# Tuning a minibinder against an ABC transporter ATPase

The binder covers a mixed surface on the ATPase component of an ABC-type lipoprotein export system from Piscirickettsiaceae. A strand runs into a loop with exposed tryptophan and leucine side chains, and neighbouring helices contribute arginine, lysine and tyrosine.

Target sequence: MTNPTSLFKTKSIYASGMGNPISLRLSAGQIGMISGESGSGKSQFLKALADLIEHQGETFVLDNQAWLDQRKILPAHWRKKVMYFSAETAWWLDKISAHFNEPLSDETLSAIGLERRLFEQNPDQLSSGEKQRFALLRGLAYQPTVLLLDEITANLDPKTEQQVEQLIQDYVQQHQACALWISHDPQQQTRLASSALHWQFSATAEGDA

Starting binder, 66 residues: MEEKKKELIRLVREAIKNLKNPKELIRLGKKIKKLVEENPELPQDDSVFFIVIDKLLEKVEEIIKQ

Every structure and binding outcome here comes from computation, with nothing measured. Each variant is compared with the working design, the best so far, which is initially the starting binder.

## 1. Binder positions 40 and 48

With valine in place of Pro40 and glutamine in place of Val48, the binder's predicted hold loosens sharply. Loop position 40 has little contact either way. Val48, in the binder's third helix, rests against the target's Met83, Trp92, Arg138 and Tyr142. Glutamine gains hydrogen bonds but leaves both aromatic residues, suggesting that polar contacts are a poor substitute for nonpolar packing here.

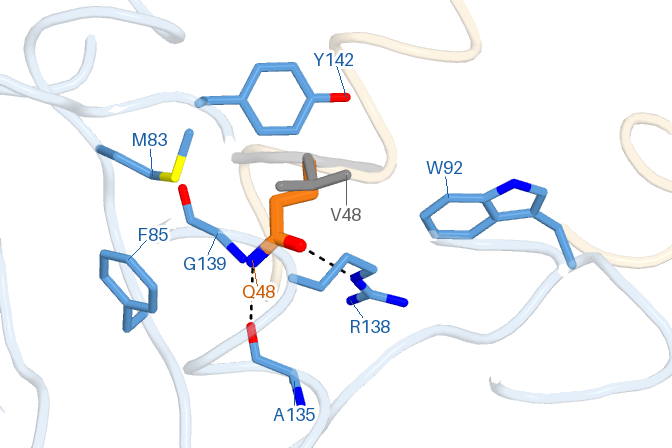
Glutamine in place of Val48 near target Met83, Trp92, Arg138 and Tyr142, with the old side chain gray, the new one orange and target residues blue. The close-ups each come from a single predicted structure, whose polar contacts are dashed; the text goes by what most predictions agree on, which may be fewer bonds.

## 2. Binder positions 44 and 51

Leucine in place of Gln44 and arginine in place of Ile51 yield a binder predicted to grip far less firmly. In the binder's loop, leucine cannot make glutamine's hydrogen bond to target Lys47. Ile51 lies along the target's Arg79, Lys80 and Tyr142, so arginine brings a positive charge beside Lys80. Repulsion plausibly contributes, though either mutation could be responsible.

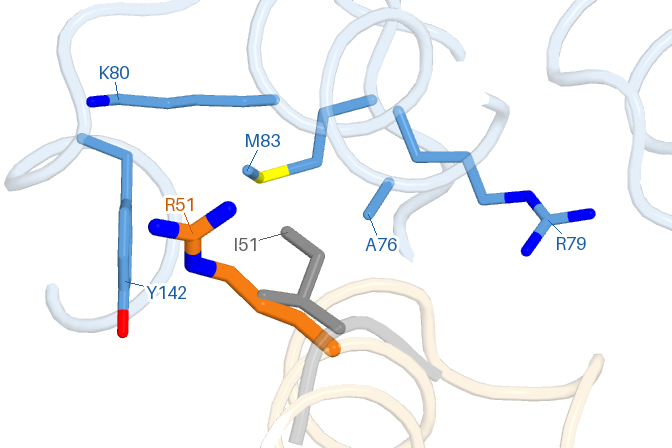
Arginine in place of Ile51, with target Arg79, Lys80 and Tyr142.

## 3. Binder positions 5 and 13

Scoring tyrosine in place of both Lys5 and Arg13 suggests essentially unchanged binding. Both lie in the first helix, where position 5 only grazes the target. Arg13 hydrogen-bonds to the backbone of target Trp92 and forms a salt bridge with Asp94. Tyrosine instead lies against Trp92 and Leu93 and hydrogen-bonds to Asp94, apparently an even exchange. The working design stays.

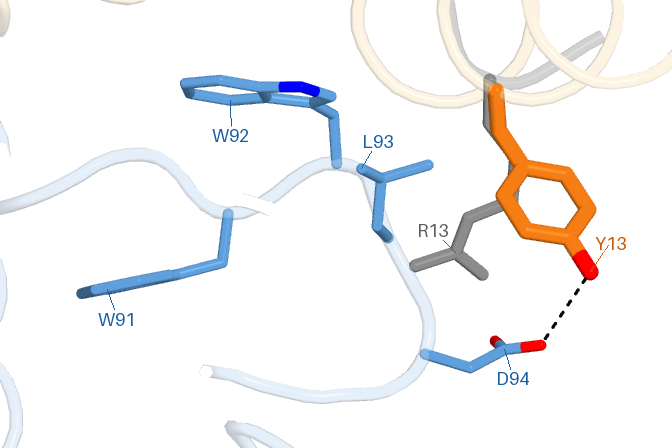
Tyrosine in place of Arg13, with target Trp92, Leu93 and Asp94.

## 4. Binder positions 9 and 49

Once valine in place of Ile9 and tyrosine in place of Phe49 are introduced, the design becomes a weaker binder in the model. Both original residues touch the target's Ala90 and Trp92. Tyrosine keeps these contacts, whereas the shorter valine no longer reaches Ala90, which may account for the decline.

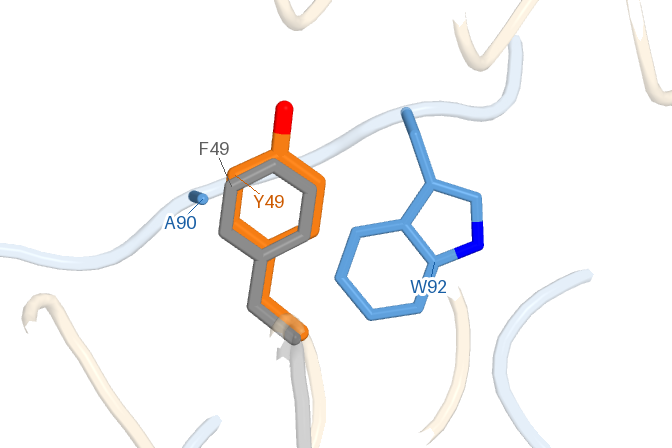
Tyrosine in place of Phe49, with target Ala90 and Trp92.

## 5. Binder positions 16 and 40

With leucine in place of Ile16 and glutamate in place of Pro40, the predicted hold is about the same. Leucine keeps the first helix's contact with target Leu93 and adds Trp92, while glutamate approaches the like-charged target Glu54. These effects may cancel, or both may be small. Neither mutation is kept.

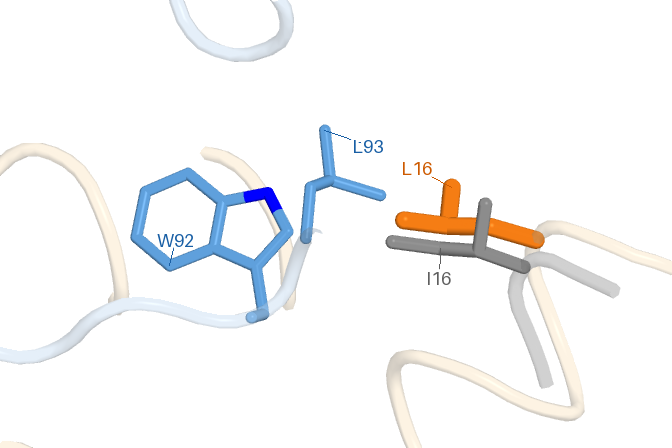
Leucine in place of Ile16, with target Trp92 and Leu93.

## 6. Binder positions 46 and 48

Glutamine in place of Asp46 and tyrosine in place of Val48 yield a binder expected to grip much less firmly. The loop's salt bridge to target Arg138 becomes a hydrogen bond from a neutral side chain. Tyrosine loses target Met83 and extends to the backbone of His99. Lost charge pairing and excess bulk are both plausible causes.

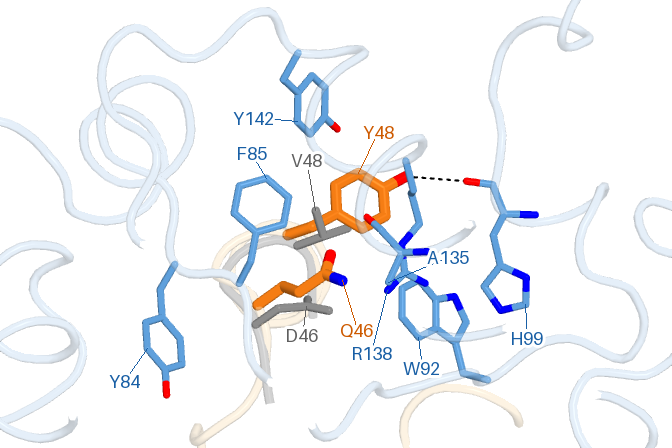
Tyrosine in place of Val48 and glutamine in place of Asp46, with target Phe85, Trp92, His99 and Arg138.

## 7. Binder positions 16 and 49

Scoring tyrosine in place of Ile16 and valine in place of Phe49 suggests far poorer binding. Tyrosine touches the target's Trp92 and Leu93, as leucine did. Valine still meets Trp92 but loses Ala90. Removing the broad ring at position 49 may leave a gap, although the added bulk at 16 could also matter.

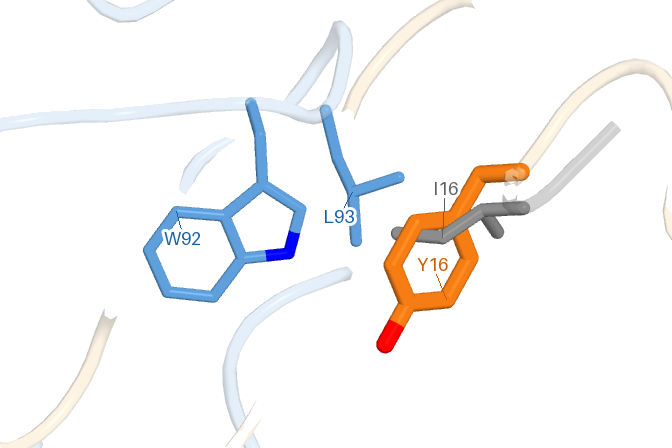
Tyrosine in place of Ile16, with target Trp92 and Leu93.

## 8. Binder positions 44 and 52

Once leucine stands in place of both Gln44 and Val52, the design becomes a much weaker binder by prediction. Leu44 only brushes the target. The lost hydrogen bond to target Lys47 is an unlikely sole cause, since variants 3 and 5 lose it too. Binder Leu52 still meets target Trp92, but the binder's Val12 and Ile16 lose their contacts, perhaps because the larger side chain displaces the first helix.

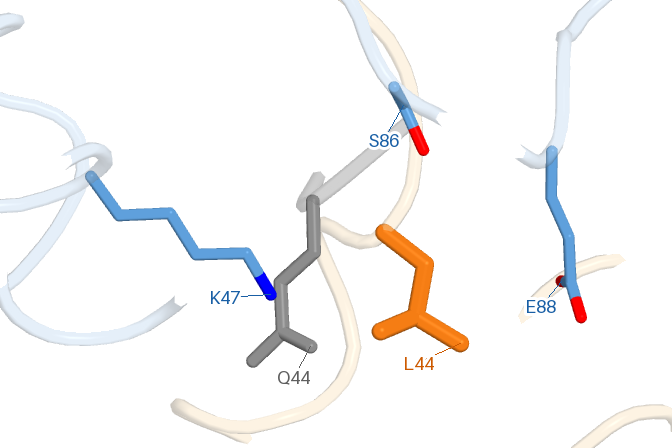
Leucine in place of Gln44, with target Lys47, Ser86 and Glu88.

## 9. Binder positions 16 and 45

With valine in place of Ile16 and histidine in place of Asp45, the predicted hold tightens. Valine maintains the contact with target Leu93. Histidine preserves the loop's backbone hydrogen bond to target Ser86 and lies against Glu88, where aspartate touched Ala90. Removing a negative charge near that glutamate may help, though the mutations are not tested separately. Both enter the working design.

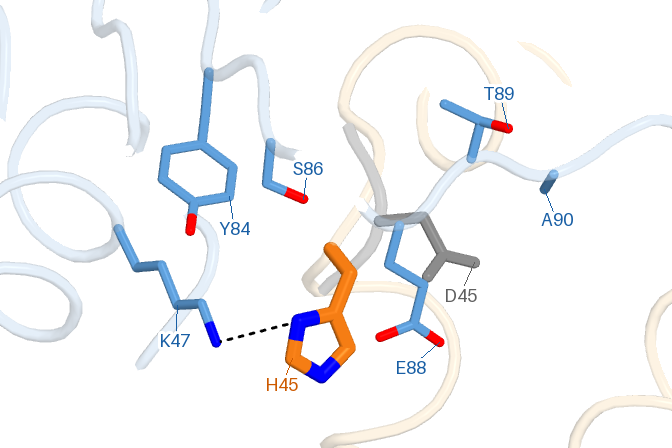
Histidine in place of Asp45, with target Ser86, Glu88 and Ala90.

## 10. Binder positions 47 and 50

Proline in place of Ser47 and glutamine in place of Phe50 yield a binder predicted to grip more firmly. Proline gives up serine's hydrogen bond to the backbone of target Tyr84 but lies along Met83, Tyr84 and Phe85. Its rigid ring may also suit the start of the third helix. Glutamine keeps target Leu52 and loses Arg79, which offers no obvious explanation for a gain. Both mutations are carried forward.

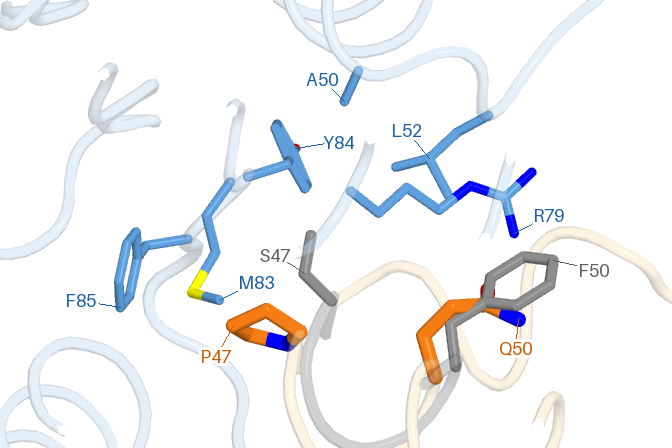
Proline in place of Ser47 and glutamine in place of Phe50, with target Leu52, Arg79, Met83, Tyr84 and Phe85.

## 11. Binder positions 44 and 46

Scoring tryptophan in place of Gln44 and methionine in place of Asp46 suggests much poorer binding. In the working design, Gln44 now hydrogen-bonds to the backbone of target Leu52, which tryptophan only skims. Methionine still touches target Thr89 and Ala90 but loses aspartate's hydrogen bond to the Ala90 backbone and its salt bridge with Arg138. The loop appears to depend on these polar anchors.

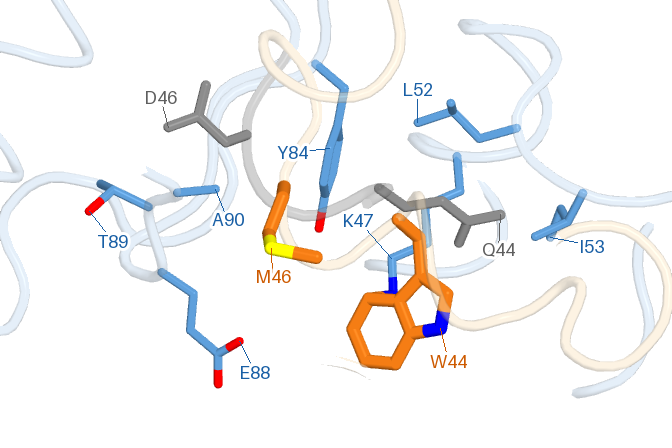
Methionine in place of Asp46 and tryptophan in place of Gln44, with target Leu52, Tyr84, Thr89 and Ala90.

## 12. Binder positions 48 and 49

Once isoleucine in place of Val48 and tyrosine in place of Phe49 are introduced, predicted binding is neither appreciably tighter nor weaker. Isoleucine keeps valine's partners and adds target Met83, which binder Pro47 loses. Tyrosine again covers target Ala90 and Trp92. A modest nonpolar enlargement at 48 seems tolerated, but the working design stays.

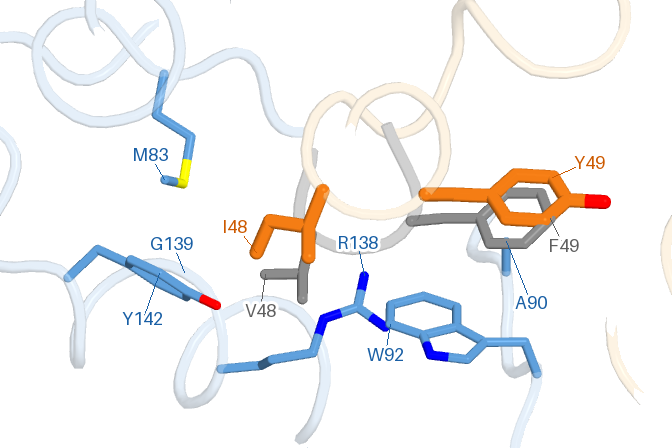
Isoleucine in place of Val48 and tyrosine in place of Phe49, with target Met83, Ala90, Trp92, Arg138 and Tyr142.

## 13. Binder positions 13 and 46

With tryptophan in place of both Arg13 and Asp46, the modelled hold loosens greatly. Trp13 makes contacts resembling those of tyrosine in variant 3, which casts more suspicion on position 46. There, tryptophan spreads over target Glu88, Thr89 and Ala90 but forfeits the salt bridge to Arg138, and the neighbouring binder residues His45 and Pro47 lose contacts.

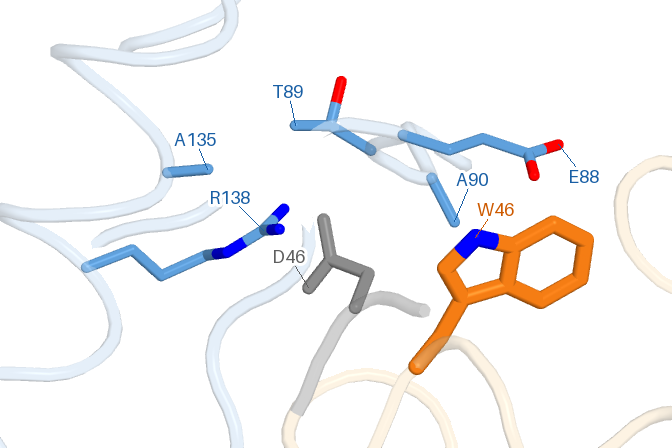
Tryptophan in place of Asp46, with target Glu88, Thr89, Ala90 and Arg138.

## 14. Binder positions 49 and 55

Tyrosine in place of Phe49 and glutamate in place of Lys55 yield a binder computed to grip more firmly. Tyrosine retains the ring contacts with target Ala90 and Trp92. Further along the helix, Lys55 faces the like-charged target Lys80, and glutamate turns that encounter into a salt bridge. The charge reversal is the likelier contributor, since earlier variants with Tyr49 show no predicted gain. Both mutations are kept.

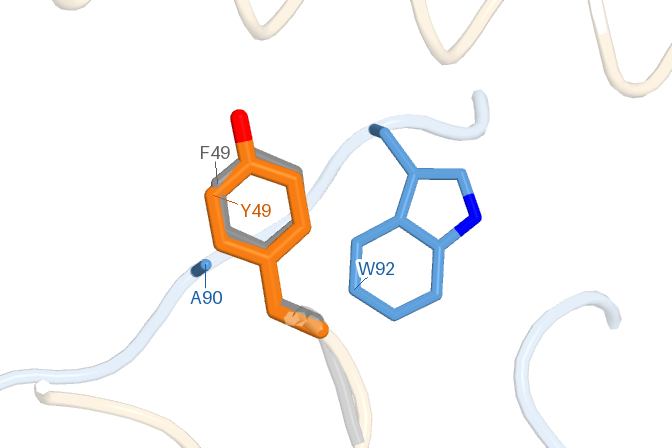
Tyrosine in place of Phe49, with target Ala90 and Trp92.

## 15. Binder positions 46 and 48

Scoring tyrosine in place of both Asp46 and Val48 suggests far poorer binding. The model cannot place this variant reliably, so its contacts are unknown. It removes the charge that pairs with target Arg138 and puts a large ring where valine fits against Trp92 and Tyr142, either of which could disrupt the interface.

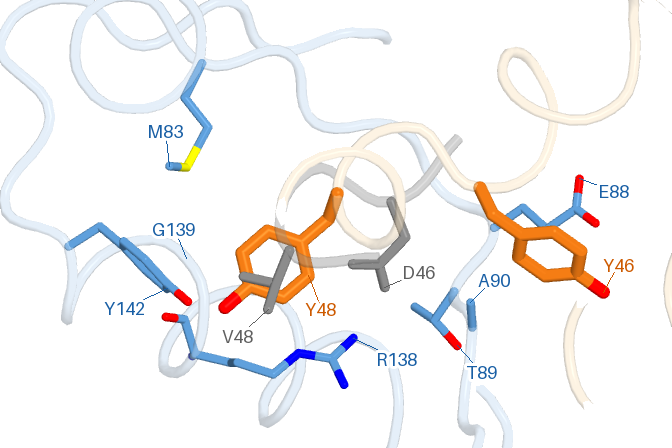
Tyrosine in place of Asp46 and Val48, overlaid on the working design's pose, with target Thr89, Ala90, Arg138 and Tyr142.

## What the predictions favor

The best design is variant 14, which carries Val16, His45, Pro47, Tyr49, Gln50 and Glu55. It is predicted to bind far better than the starting binder, with a confidently modelled interface.

Final sequence: MEEKKKELIRLVREAVKNLKNPKELIRLGKKIKKLVEENPELPQHDPVYQIVIDELLEKVEEIIKQ

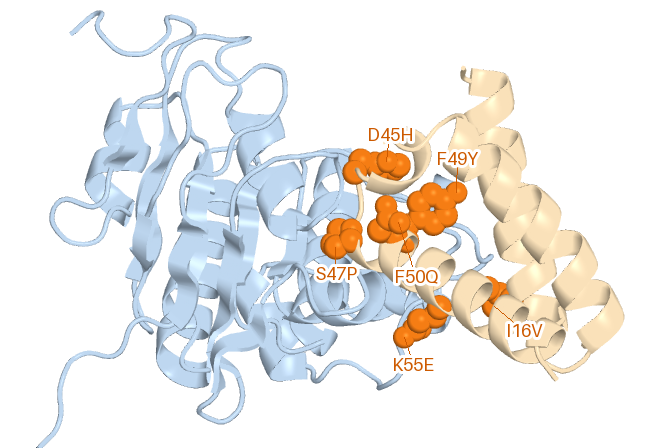
The final complex, with the target pale blue, the binder pale orange and side chains that differ from the start as orange spheres.

Because mutations come in pairs, preferences at single positions are inferences. Around target Trp92, the predictions favor close nonpolar packing from the binder's Ile9, Val12 and Val52, with valine or isoleucine at 48 and an aromatic ring at 49. Binder position 13 accepts arginine or tyrosine, and 16 accepts valine, leucine or isoleucine.

In and just after the binder's loop, they favor glutamine at 44, histidine at 45 beside target Glu88, aspartate at 46 facing Arg138, and proline at 47 against the target strand, alongside glutamine at 50. Near the target's Arg79 and Lys80, they favor nonpolar Ile51 and the acidic Asp54 and Glu55 on the binder.

The changes to avoid on the binder are losing the acid at 46, hydrophobic replacements at 44, polar or bulky residues at 48, smaller ones at 9 or 49, a larger one at 52, and positive charge facing target Lys80.